Client: The target is a rhodanese-like domain protein from Anoxybacillus: MELLLALVVSTIIYELYIRYVPVCGVSMISKTQLPNIKHAAVIDLREYNEATALPVPTAIPLPLSYIKRNYHQIPYKEVILITSDAITTNLGVRKLKRYGFQIKGVCCLEINPTIKTA

The starting antibody Fv is: VH: QVQLQESGPGLVKPSETLSVTCTVSGGSISSGNYFWGWIRQPPGKGLEWIGSIYSSEYTYYNPSLKSRVTISVDTSKNQFSLKLSSVTAADTAVYYCARLEKIVDPEHPGQLFFSFDHWGQGTLVTVSS VL: DIQMTQSPSTLSASVGDSVTITCRASQSVYISLAWYQQKPGKAPKLLIYKASSLQSGVPSRFSGSGSGTEFTLTISSLQPDDFATYYCQQSIDQPFTFGQGTKLEIK

Predicted complex (target, then binder):
Amino acid sequence: MELLLALVVSTIIYELYIRYVPVCGVSMISKTQLPNIKHAAVIDLREYNEATALPVPTAIPLPLSYIKRNYHQIPYKEVILITSDAITTNLGVRKLKRYGFQIKGVCCLEINPTIKTA
Amino acid sequence: QVQLQESGPGLVKPSETLSVTCTVSGGSISSGNYFWGWIRQPPGKGLEWIGSIYSSEYTYYNPSLKSRVTISVDTSKNQFSLKLSSVTAADTAVYYCARLEKIVDPEHPGQLFFSFDHWGQGTLVTVSS
Amino acid sequence: DIQMTQSPSTLSASVGDSVTITCRASQSVYISLAWYQQKPGKAPKLLIYKASSLQSGVPSRFSGSGSGTEFTLTISSLQPDDFATYYCQQSIDQPFTFGQGTKLEIK
């Protein structure tokens, strides 16, 4: 009983950690710097609807949920990640580092439909 | 269908700026899934990508030319333009404008494909004293 | 930069022949490869994209194959209109680069 509760609590703490604790040493890159990136793959981790609403036209569309099955199709070991929020950033950075990628930077894009319509 | 047409002076003096404009008809330069690019071909030689633009926000340049090249868009005239500064005889070429189509294929989710699906006729620009 | 090397540089053939042009990349371009046809004094025309997909309006006698570093363009049953220069182009990484060209001449 106590061992099972400890495993459940530890799992919950781990899941919160990977989502909410930022990864150290990861640089944030602005949208305007993206065309200057060389020798790195630009990976769009956003869901397709988010990517359509605020396009990054040379980013490889690979939503976070698809990475496990498809990471070996990424052409470079150095990557720039396009994300929609801090949780996606933290999960994406950890997942790609686990697959052996070097995170050269992250571009976090807030989806704001009122900016497009205003 | 979409058509592209280059225009500009055919002769440019060394050290000056080469300027070519592409007029797009049969479609909007602001539409969807396209970049607008410049490719050049020296007489009797192969093709070299110069750069491409996606809206006024994303401009991509060949590193070999990046210090001398500017690509811009005029949406009101449905045109995009190339400026290449400090030209020499090595910049003598036929200059093509072209539409670059981006293709996303669900069967290849980690990949992005580009091809130049429509080209202008080309305009020869000669750099000569 | 990814170098694209075509072979042969020049190819002589007769109407009705089938020919194959080869394109080699200096590193893997996966299937991010296009083929273009260029006639003298004219702009290039897109034939094949994604290594093997036929562009709309291109005759079915043109076909492409390959992946990674080795690609081929095959033209079956040559027509007089097919005598031109052919270029491959990779689009996996910028700068986009073209092969040096293969000139297909009438024998």

Consultant: All structures and outcomes here are computed predictions, with no binding measurements behind them.

Client: The first step is L:Y30H (L: is the binder's light chain and H: its heavy chain, each numbered sequentially). This CDR-L1 tyrosine rests against target Gln73. Does the replacement weaken or strengthen the predicted grip?

Consultant: Neither, the predicted grip is essentially unchanged, and the start remains the working design. Histidine keeps the contact and hydrogen-bonds to the Gln73 backbone, while CDR-H3 gains packing on target Tyr48 and Gln73, all without evident benefit.

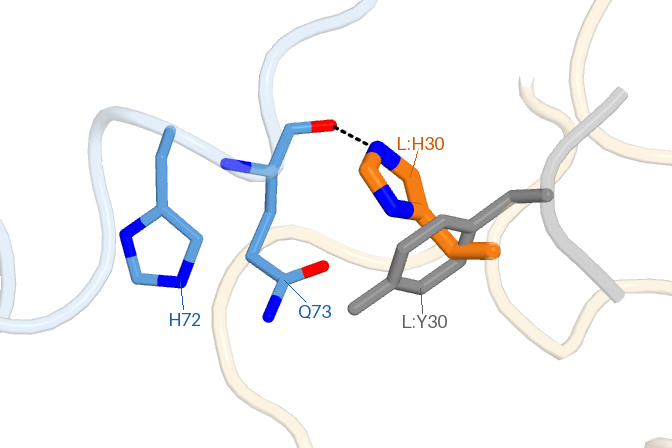
L:Y30H beside target His72 and Gln73, with the old side chain gray, the new one orange and the target's residues blue. The close-ups each come from a single predicted structure, whose polar contacts are dashed; the text follows the consensus of the predictions, so the two can differ.

Client: In CDR-H2, H:Tyr54 lies against target Pro57 and H:Glu57 forms a salt bridge with target Lys31. Does H:Y54V + H:E57D improve predicted binding?

Consultant: No, it is predicted to bind far worse, with no reliable placement on the target. Both shorter side chains may fall short of their partners, but their effects cannot be separated.

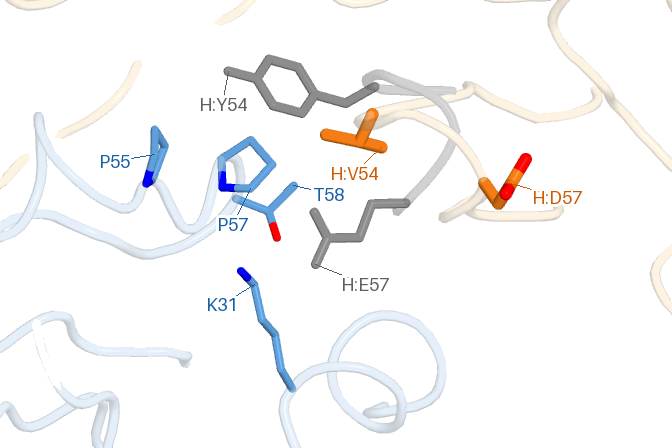
H:Y54V + H:E57D laid onto the earlier pose, with target Lys31, Pro55, Pro57 and Thr58.

Client: L:Gln94 in CDR-L3 grazes target Thr58. Is the modelled binder worse after L:Q94T?

Consultant: No, it is expected to bind about the same, so glutamine stays. Threonine hydrogen-bonds to target Lys38, but L:Asp93 loses its packing on target Tyr76, perhaps an even trade.

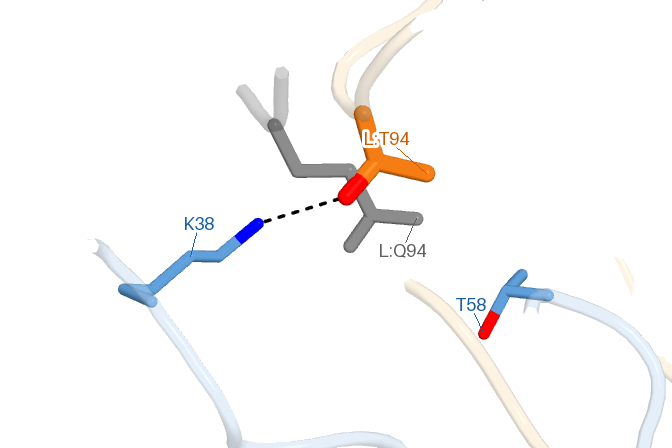
L:Q94T with target Lys38 and Thr58.

Client: H:Thr59 in CDR-H2 only brushes target Pro35. True or false: H:T59I would cost some predicted binding.

Consultant: False; it gains predicted binding and joins the working design. Isoleucine also only brushes Pro35, so the contacts do not explain the gain.

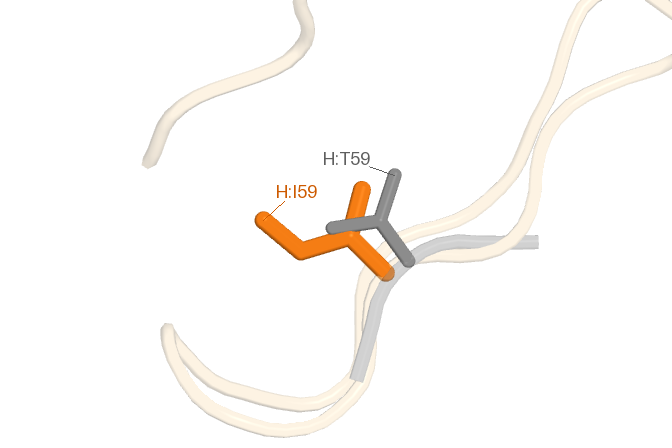
H:T59I, with no target residue close enough to be drawn.

Client: H:E57Y replaces the glutamate paired with target Lys31. Does the modelled grip weaken or strengthen?

Consultant: The modelled grip weakens sharply, and no trustworthy pose emerges. A bulky, neutral tyrosine cannot form the salt bridge, which is the likely cause.

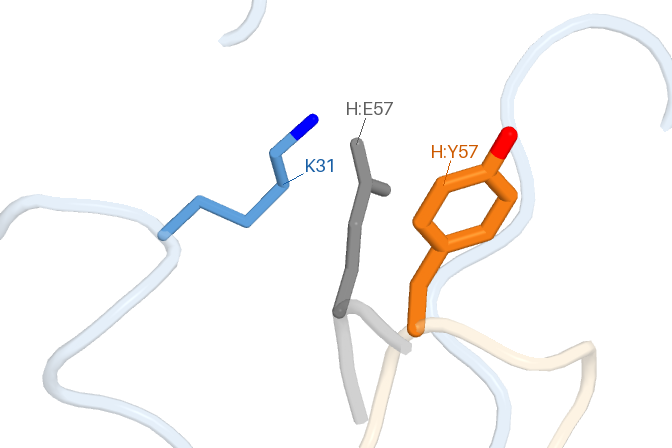
H:E57Y laid onto the earlier pose, beside target Lys31.

Client: H:E57Q + H:K102T changes that same glutamate and a CDR-H3 lysine that hydrogen-bonds to the backbone of target Pro57. Does predicted binding go up?

Consultant: No, predicted binding falls steeply, and the binder's position becomes uncertain. Glutamine lacks the charge to pair with target Lys31, and threonine is probably too short to reach the backbone. Either or both could be responsible.

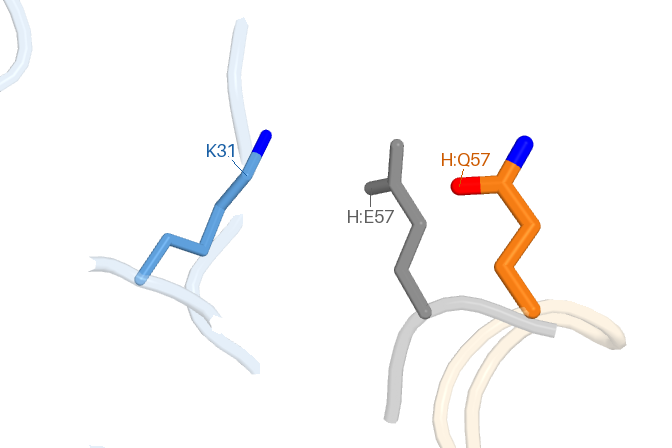
H:E57Q laid onto the earlier pose, beside target Lys31.

Client: H:Phe35 in CDR-H1 contacts target Pro57 and Thr58, and H:Pro109 in CDR-H3 contacts target Asn70 and Gln73. Is H:F35L + H:P109L predicted to bind worse than the working design?

Consultant: No, it is predicted to bind better, and both replacements carry forward. H:Leu35 keeps only Pro57, while H:Leu109 lies against target Tyr66 and Asn70. H:Tyr54 now also reaches target Pro55, and H:Tyr60 and H:Lys102 settle against target Pro57. A smaller residue at H:35 may let its neighbours close in, and leucine may suit the Tyr66 ring, but neither replacement can take the credit alone.

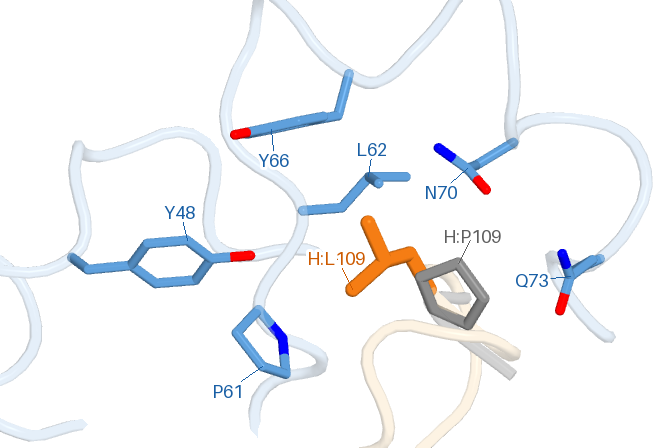
H:P109L among target Tyr48, Pro61, Leu62, Tyr66, Asn70 and Gln73.

Client: H:His108 in CDR-H3 skims target Gln73, as L:Gln27 in CDR-L1 does target Tyr76. True or false: H:H108S + L:Q27L would cost modelled binding.

Consultant: False; modelled binding is retained, though without a gain the pair is not adopted. Serine still skims Gln73, and leucine finds no stable partner. H:Glu107 and H:Gln111 gain hydrogen bonds to Gln73, and L:Ile92 meets Tyr76. Possibly offsetting this, L:Asp93 loses its hydrogen bond to Tyr76 and H:Lys102 its packing on target Pro57.

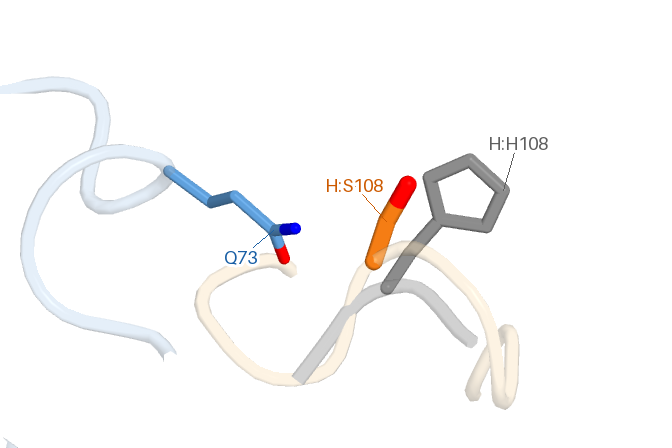
H:H108S beside target Gln73.

Client: In the working design, L:Tyr30 now leans on target Pro75. Does L:Y30H weaken or strengthen the computed grip in this setting?

Consultant: Neither, the computed grip hardly moves, so tyrosine stays. Histidine leans on Pro75 too, suggesting that either ring serves.

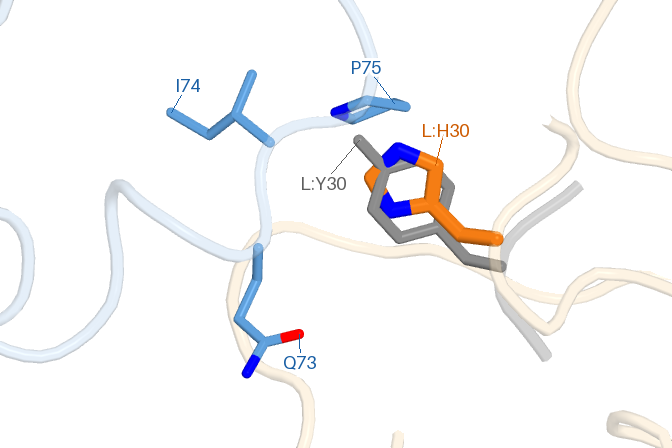
L:Y30H with target Gln73, Ile74 and Pro75.

Client: L:Q27G removes the side chain that lightly touches target Tyr76. Is the binder expected to bind better?

Consultant: No, expected binding stays about the same, and the replacement is set aside. Glycine makes no lasting contact, and framework residue H:Pro63 slips off target Lys38. Neither contact seems to contribute much.

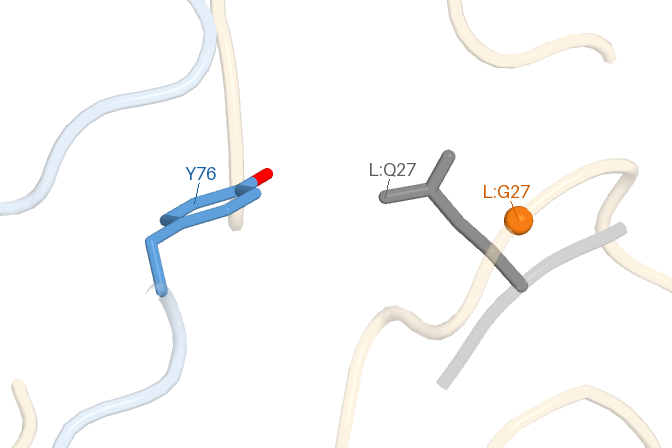
L:Q27G beside target Tyr76.

Client: H:Lys102 both lies against target Pro57 and hydrogen-bonds to its backbone. Is predicted binding worse after H:K102G?

Consultant: Yes, it is predicted to bind far worse, with no dependable bound arrangement. Glycine has no side chain for either interaction, and it may also loosen CDR-H3.

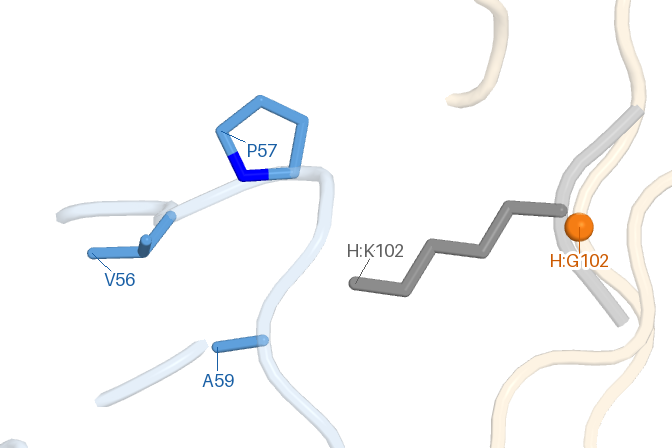
H:K102G laid onto the earlier pose, with target Val56, Pro57 and Ala59.

Client: H:Tyr60 in CDR-H2 nestles against target Pro35, Pro57 and Thr58, and hydrogen-bonds to Thr58. True or false: H:Y60K would cost computed binding.

Consultant: True, computed binding suffers a large loss, and the pose is unresolved. A flexible, charged lysine probably cannot replace a flat ring that covers prolines while offering a hydroxyl group.

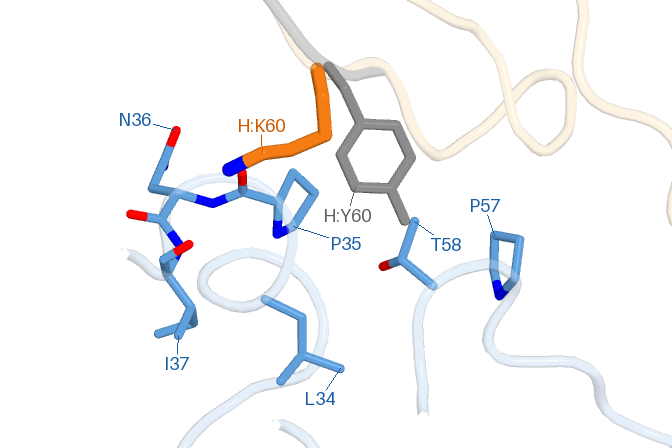
H:Y60K laid onto the earlier pose, with target Leu34 to Ile37, Pro57 and Thr58.

Client: H:K102R changes the lysine that holds target Pro57 through packing and a backbone hydrogen bond. Does it weaken or strengthen the predicted grip?

Consultant: It strengthens the predicted grip and enters the working design. Arginine keeps both interactions and adds a hydrogen bond to the backbone of target Ala59, while H:Gln111 bonds to that of target Gln73. Arginine's broad guanidinium group can bridge backbone carbonyls, which plausibly explains the gain. A need for a long donor would also fit the glycine and threonine variants.

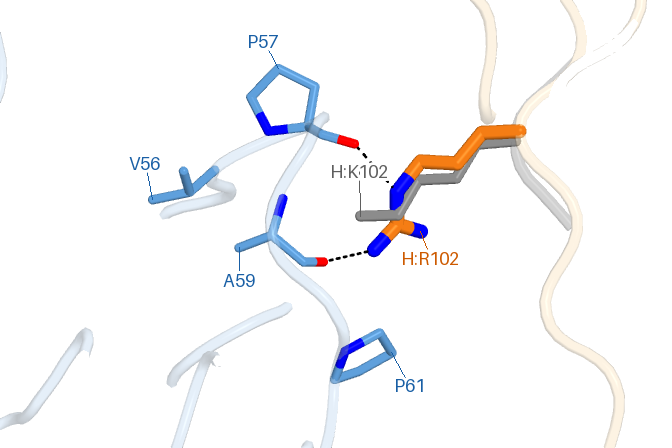
H:K102R with target Val56, Pro57, Ala59 and Pro61.

Client: H:Gly110 in CDR-H3 sits just within reach of target Ile60, Leu62, Asn70, Gln73, Ile74 and Pro75. Does H:G110P improve modelled binding?

Consultant: No, modelled binding is far worse. Proline presses against all of these but Pro75, yet H:Tyr60 loses target Pro57, H:Pro63 loses target Lys38 and H:Leu109 loses target Asn70. Its rigid ring may distort the loop or wedge the partners apart, so filling a space need not help.

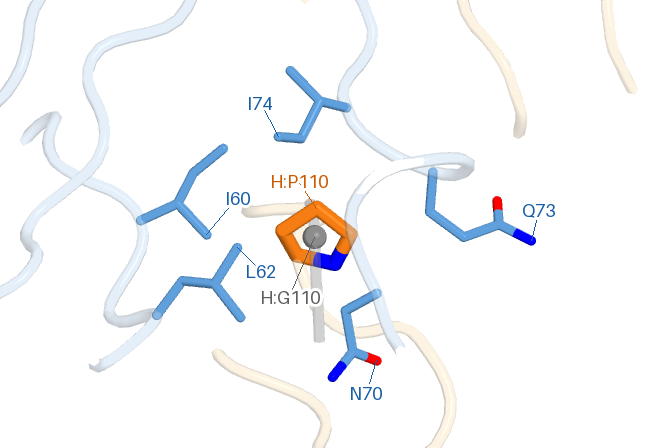
H:G110P among target Ile60, Leu62, Asn70, Gln73 and Ile74.

Client: H:Tyr58 in CDR-H2 covers target Val56 and Pro57. Is the binder expected to be worse after H:Y58K?

Consultant: Yes, it is expected to bind much worse, and no convincing complex forms. This nonpolar patch likely suits an aromatic ring better than a charge, and nearby target Lys31 may repel the lysine.

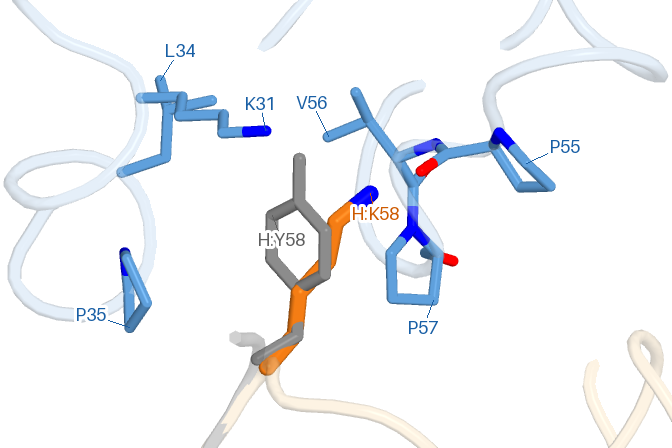
H:Y58K laid onto the earlier pose, with target Lys31, Leu34, Pro35 and Pro55 to Pro57.

Client: L:Y30N replaces the ring resting on target Pro75. True or false: it would cost predicted binding.

Consultant: False; predicted binding is retained, and the working design stands. Asparagine scarcely reaches Pro75. H:Arg102 loses its bond to target Ala59, and H:Gln111 trades its bond to target Gln73 for packing. The ring appears dispensable, and those bonds may not be the whole reason arginine helps.

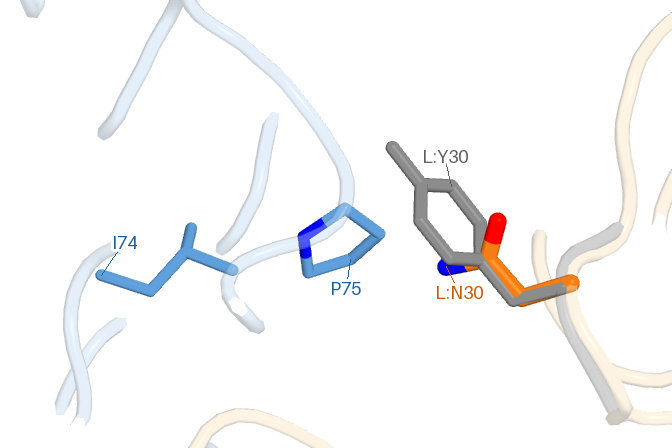
L:Y30N with target Ile74 and Pro75.

Client: Which design is best overall?

Consultant: The one carrying H:F35L + H:T59I + H:K102R + H:P109L. It is predicted to bind far better than the start, with a confidently modelled interface: VH: QVQLQESGPGLVKPSETLSVTCTVSGGSISSGNYLWGWIRQPPGKGLEWIGSIYSSEYIYYNPSLKSRVTISVDTSKNQFSLKLSSVTAADTAVYYCARLERIVDPEHLGQLFFSFDHWGQGTLVTVSS VL: DIQMTQSPSTLSASVGDSVTITCRASQSVYISLAWYQQKPGKAPKLLIYKASSLQSGVPSRFSGSGSGTEFTLTISSLQPDDFATYYCQQSIDQPFTFGQGTKLEIK

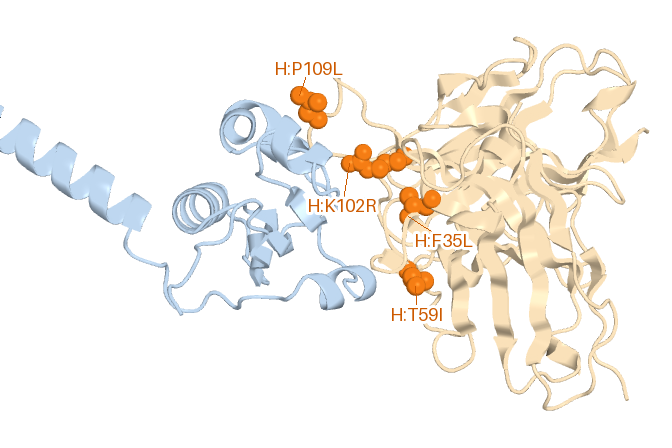
The final complex, with the target pale blue, the binder pale orange and side chains that differ from the start as orange spheres.

Client: What does this target want from a binder?

Consultant: The predictions favor a heavy chain gathered around the target loop from Pro55 to Ile60. They favor aromatic rings at H:58 and H:60 against its nonpolar surface, probably another at H:54, and a glutamate at H:57 for target Lys31. H:102 needs a long donor to the loop's backbone, with arginine the best of those tried. Leucines at H:35 and H:109 are favored as a pair, and isoleucine at H:59 for unclear reasons.

The light-chain replacements at L:27, L:30 and L:94 make little predicted difference. What the predictions disfavor is lysine in place of the rings at H:58 or H:60, disturbing the salt bridge, stripping the side chain from H:102, and putting proline where H:Gly110 approaches the target.